Nanobody design against a putative Se/S carrier protein-like domain

The target was the putative Se/S carrier protein-like domain-containing protein from a Coriobacteriales bacterium.

Target sequence: MTNFYVLFESHTYGMALYRYCRDRNICVRISPTPRAASVCCGMSLLVSPEDIEAVRKCIEESGIAVLKVVELPQQINPKRDIYC

Starting nanobody, numbered sequentially along the chain: QVQLQESGGGLVQAGGSLRLSCAASGRTDILFVTGWFRQAPGKEREFVATIFKFGGRTYYTDSVKGRFTISRDNAKNTVYLQMNSLKPDDTAVYYCAADLGATSGMYRPEFYDYWGQGTQVTVSS

All structures and binding effects described here were computed, and none was measured.

1. R27L/G55A/G56S/G101R, spanning all three CDRs, was heavily disfavored by the calculation relative to the starting design. Binder R27 had formed a salt bridge with target E71, which leucine cannot make, and G55 and G56 had hydrogen-bonded to target E60 through their backbones. Replacing three glycines may also have strained the loops, but the variant could not be placed reliably on the target.

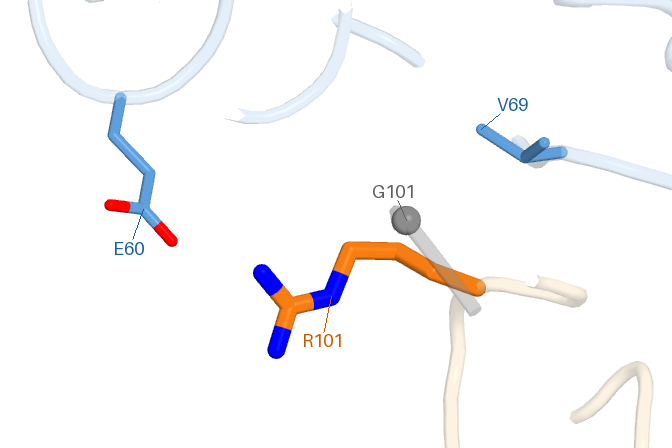
G101R beside target E60 and V69, with the old residue in gray, the new one in orange and the target's residues in blue. Each close-up shows one of several predicted models, with close polar atoms joined by dashes; the text follows the consensus of the predictions, so the two can differ.

2. With I30Y/F52H/F54E/L100M, again across all three CDRs, predicted binding was far weaker. The original phenylalanines had rested against a target helix, F52 at E60 and F54 at E53, R56 and K57, while the backbones of I30 and L100 bonded to target R56. A glutamate near target E53 and E60 may have been repelled, though no dependable model confirmed this.

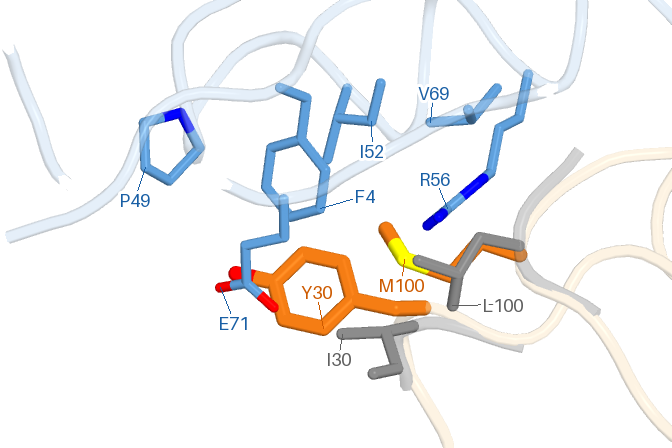
L100M and I30Y, overlaid on the earlier pose, near target F4, I52, R56 and V69.

3. F54K, in CDR2, was inferior by the score. It exchanged an aromatic ring for a positive charge beside target R56 and K57. The resulting pose was uncertain, so lost packing and charge repulsion were plausible causes only.

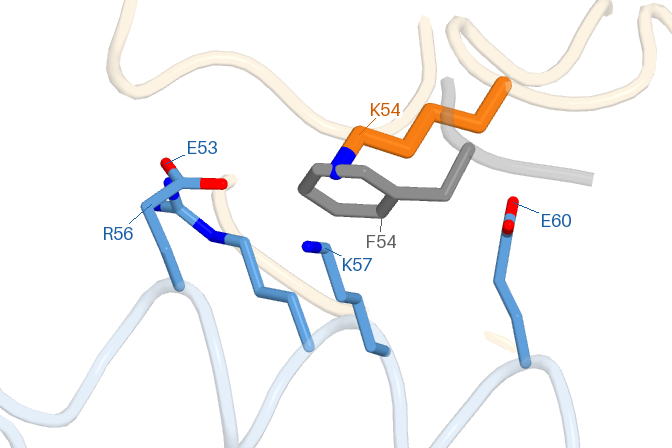
F54K with target E53, R56, K57 and E60.

4. The CDR3 pair L100F/T103L was disfavored by the calculation. Binder L100 had lain against target V69, and T103 had hydrogen-bonded to the backbone of target I64 and V66. Leucine lacks threonine's hydroxyl, a possible cost, but the complex was poorly defined and the two effects could not be separated.

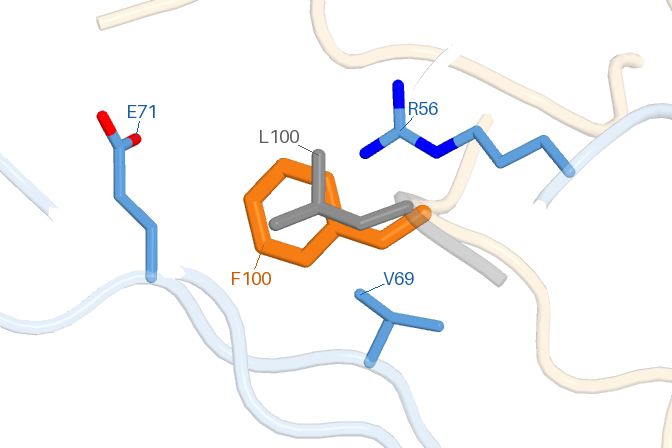
L100F with target R56, V69 and E71.

5. L100N, in CDR3, left predicted binding about the same and was not kept. Asparagine preserved the backbone bond to target R56 and the packing against V69, and added a hydrogen bond to the V69 backbone. The backbone of binder F111 also gained a bond to target K68. The position apparently tolerated a polar side chain without profiting from it.

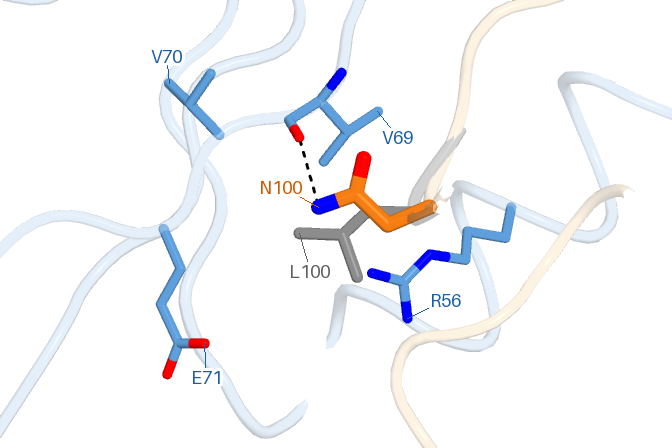
L100N with target R56, V69, V70 and E71.

6. F52G/F54I/R57K/G101R, in CDR2 and CDR3, was far inferior by the score. Both CDR2 rings that had met the target helix were removed, along with the arginine that had bonded to the backbone of target E60. With no trustworthy structure, the loss could not be assigned to any one substitution.

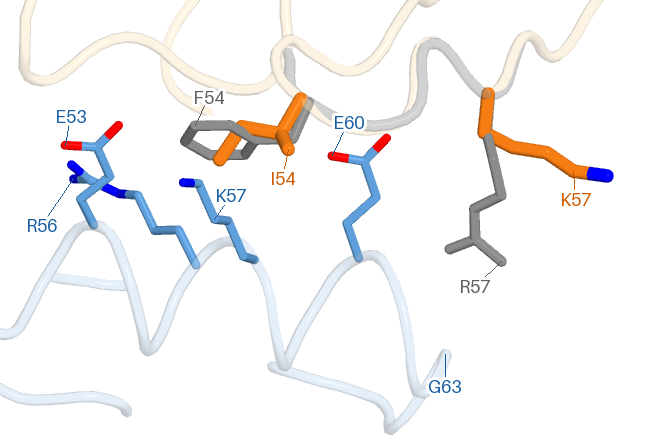
F54I and R57K, overlaid on the earlier pose, near target E53, R56, K57 and E60.

7. F54K/S104I, in CDR2 and CDR3, made predicted binding far weaker. Binder S104 had hydrogen-bonded to the backbone of target V66 through both its main chain and its hydroxyl, which isoleucine lacks. F54K was already harmful alone, and the model was too uncertain to show what isoleucine did alongside it.

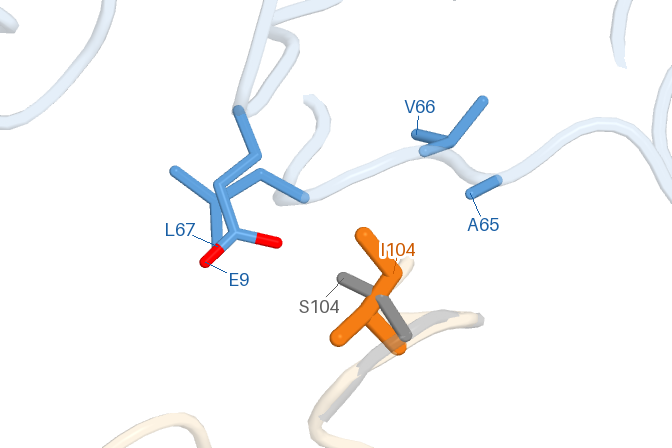
S104I with target E9, A65, V66 and L67.

8. F52G/G55R, both in CDR2, was disfavored by the calculation. Both original residues had engaged target E60, F52 by packing and G55 through its backbone. Arginine might seem suited to this acidic patch, but no reliable pose emerged to support such a pairing.

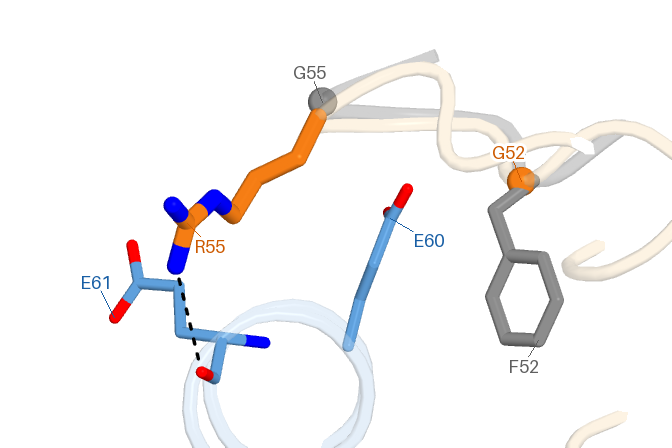
G55R and F52G with target E60 and E61.

9. G55P, in CDR2, gave weaker predicted binding. Proline has no backbone NH and restricts loop shape, so it probably disrupted the bond that glycine had made to target E60. The variant's placement was too doubtful to check this.

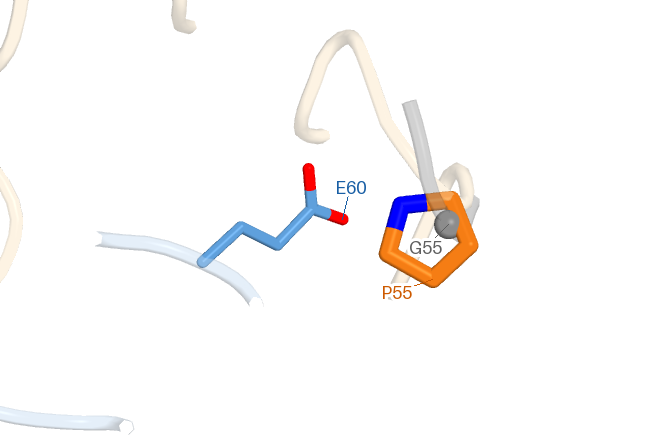
G55P with target E60.

10. F54M, in CDR2, was inferior by the score, leaving the starting nanobody as the best design so far. Methionine is hydrophobic but flexible, and may have covered target E53, R56 and K57 less well than a flat ring. Although its pose was unresolved, this result and F54K together suggested an aromatic preference.

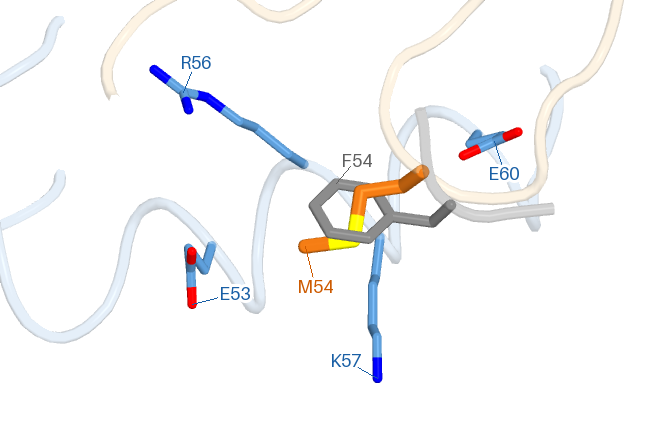
F54M with target E53, R56, K57 and E60.

11. G55L/A102S, in CDR2 and CDR3, was favored by the calculation and became the best design so far. Binder L55 kept the backbone bond to target E60 and added packing against E60 and E61, whose side chains have nonpolar stems. Where A102 had only grazed the target, S102 hydrogen-bonded to the backbone of its L67. Binder F111 also gained a backbone bond to target K68. Either substitution could have supplied the benefit.

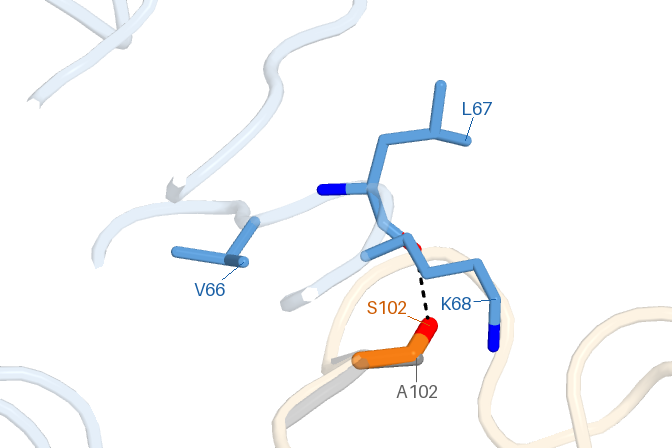
A102S with target V66, L67 and K68.

12. D29S, in CDR1, was about level by the score and was not retained. Aspartate and serine each made only marginal contact with target R56, so the negative charge seemed to contribute little.

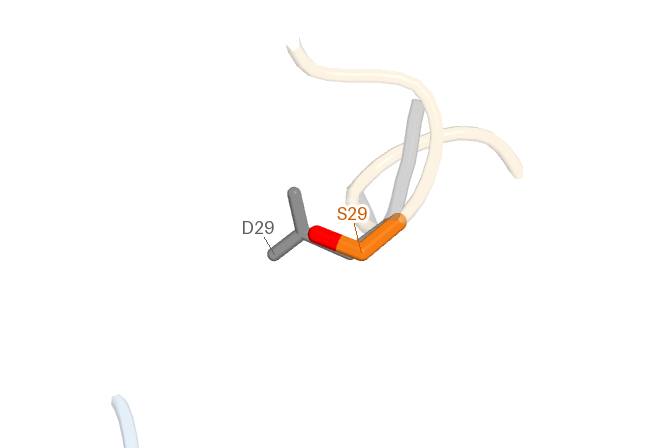
D29S, with no target residue near enough to be drawn.

13. With D113Y, in CDR3, predicted binding was weaker. Binder D113 had formed a salt bridge with target K68, whereas tyrosine found no lasting contact. The backbone bond from binder R57 to target E60 also disappeared. Loss of the charge pair was the simplest explanation, and aspartate stayed.

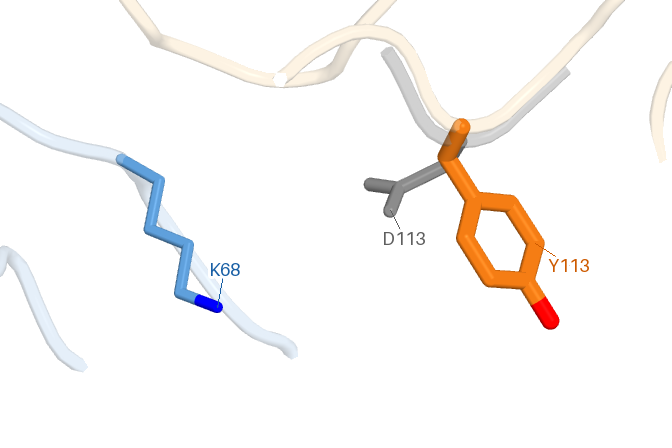
D113Y with target K68.

14. S102F, in CDR3, was superior by the score and was carried forward. The ring only brushed target V66, L67 and K68, and serine's hydrogen bond was gone, so local contacts did not explain the gain. Elsewhere, binder G101 formed a main-chain bond with target V69, L100 reached target V70, and the D29 backbone bonded to target R56. Binder S104 lost its bonds to target V66, and R57 its backbone bond to target E60. The loop may have settled differently along the target strand.

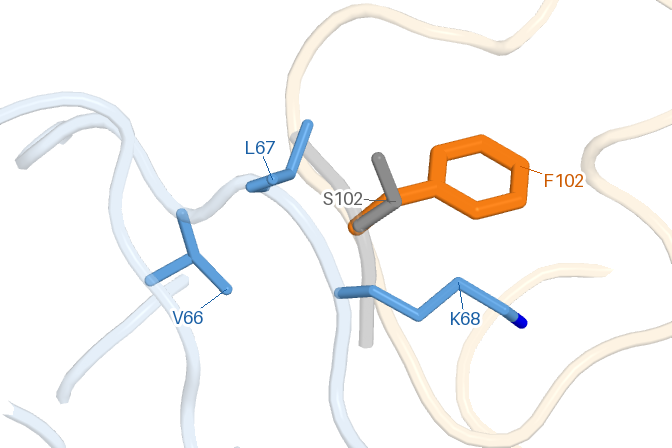
S102F with target V66, L67 and K68.

15. F52L, in CDR2, made no clear difference to predicted binding and was not adopted. Binder F52 had by now only slight contact with target E60, and leucine fitted against it more closely. Binder R57 regained its backbone bond to E60, while T103 traded packing against target A65 and V66 for a bond to the I64 backbone. These shifts may have cancelled out.

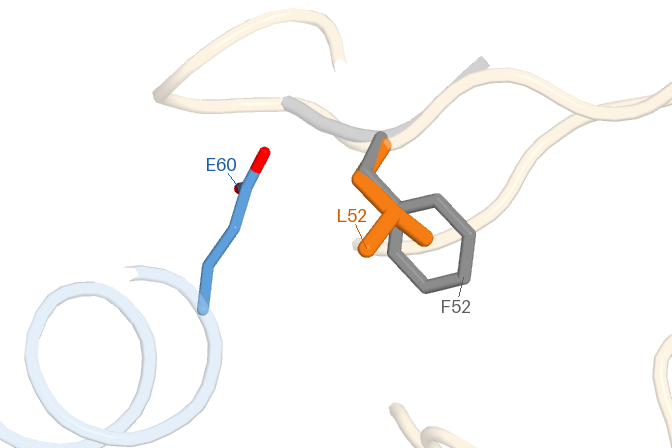
F52L with target E60.

16. F52L/F54Y/L100F/S104I, in CDR2 and CDR3, was favored by the calculation and became the best design so far. Binder L52 leaned on target E60, and Y54 kept a ring against target R56 and K57, though no longer E53. F100 reached target F4, I52, R56 and V69, where leucine had met V69 and V70. Serine 104 had lacked a stable contact, but isoleucine nestled against target E9, A65, V66 and L67 and restored the main-chain bond with V66. Binder K53 and R57 gained backbone bonds to target E60. No substitution could be credited alone. L100F and S104I had both appeared in disfavored pairs, so their partners or the surrounding sequence probably mattered.

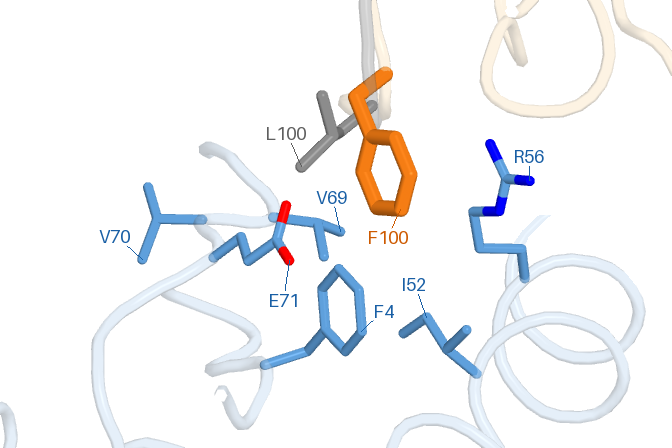
L100F with target F4, I52, R56, V69 and V70.

17. F32Y/L55T/G101D/F102S, across all three CDRs, gave far weaker predicted binding and was discarded. Each new residue added polar contacts: Y32 with target E53, T55 with E60, D101 in a salt bridge with K68, and S102 with the backbone of V66 and L67. However, binder D29 and I30 lost their backbone bonds to target R56, and the beneficial S102F was undone. The new bonds may not have repaid the cost of stripping water from polar groups.

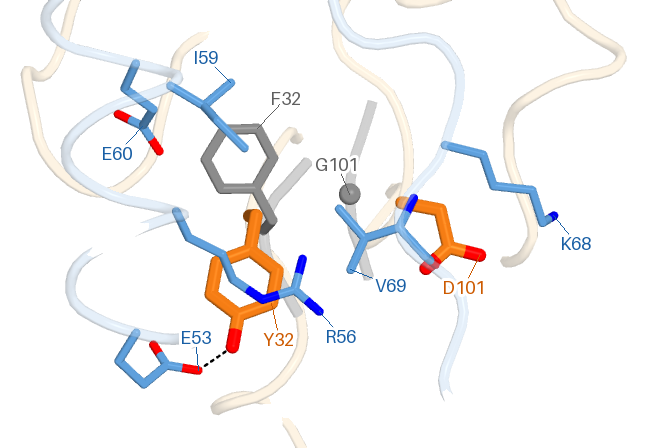
G101D and F32Y with target E53, R56, E60, K68 and V69.

18. D29S/F100L, in CDR1 and CDR3, was neither favored nor disfavored by the calculation and was not kept. Both positions retained their backbone bonds to target R56, while binder K53 lost its bond to target E60. Leucine still contacted target F4 and V69, exchanging packing against I52 and R56 for V70. This suggested that the ring at position 100 was dispensable.

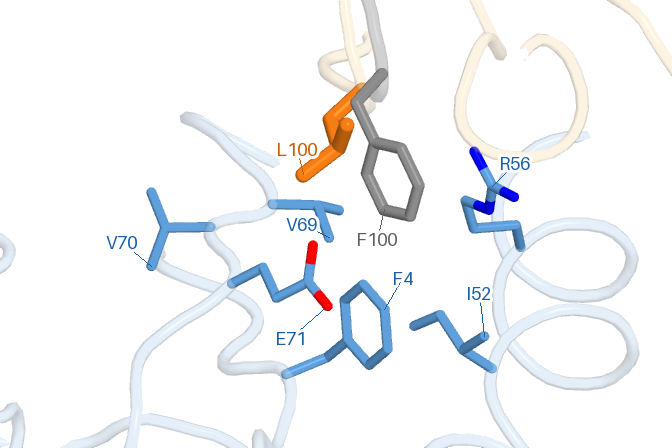
F100L with target F4, I52, R56, V69 and V70.

The best design overall came from round 16 and carried F52L/F54Y/G55L/L100F/A102F/S104I. Its predicted binding was far stronger than that of the starting nanobody, and its interface was modelled with moderate confidence.

Final sequence: QVQLQESGGGLVQAGGSLRLSCAASGRTDILFVTGWFRQAPGKEREFVATILKYLGRTYYTDSVKGRFTISRDNAKNTVYLQMNSLKPDDTAVYYCAADFGFTIGMYRPEFYDYWGQGTQVTVSS

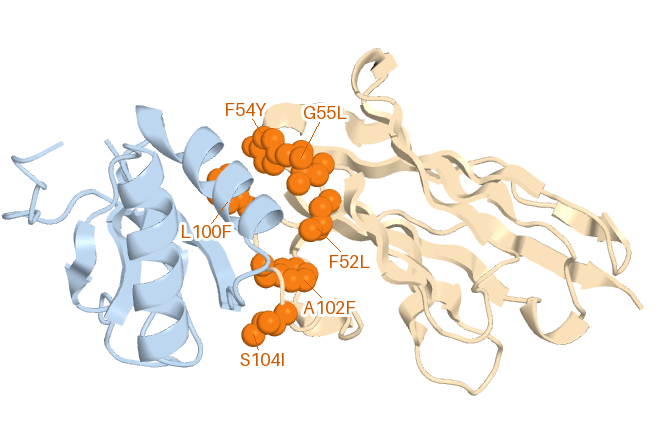
The final complex, with the target in pale blue, the binder in pale orange and side chains that differ from the start as orange spheres.

The predictions favored a binder that held two neighboring parts of the target. On the helix, target R56 bonded to the backbone of binder positions 29, 30 and 100, and target E60 to the backbone of positions 53 to 57, with binder F32 resting against both target residues. The favored CDR2 had an aromatic residue at 54, leucine at 55, and either leucine or phenylalanine at 52.

Along target residues 64 to 69, the favored CDR3 paired its main chain with the target's through G101, T103 and I104, while D99 and D113 formed salt bridges with target K68. Phenylalanine was preferred to serine at 102 despite little direct contact. Isoleucine at 104 added packing, although it was never tested alone. Positions 29 and 100 were tolerant, perhaps because their bonds to target R56 came from the backbone.

The calculation disfavored lysine or methionine at 54, proline at 55, and tyrosine in place of the acid at 113. Every combination that put a charged residue at 101 also fared much worse, though that effect was never isolated. Extra hydrogen bonds and salt bridges were not in themselves a sign of stronger predicted binding.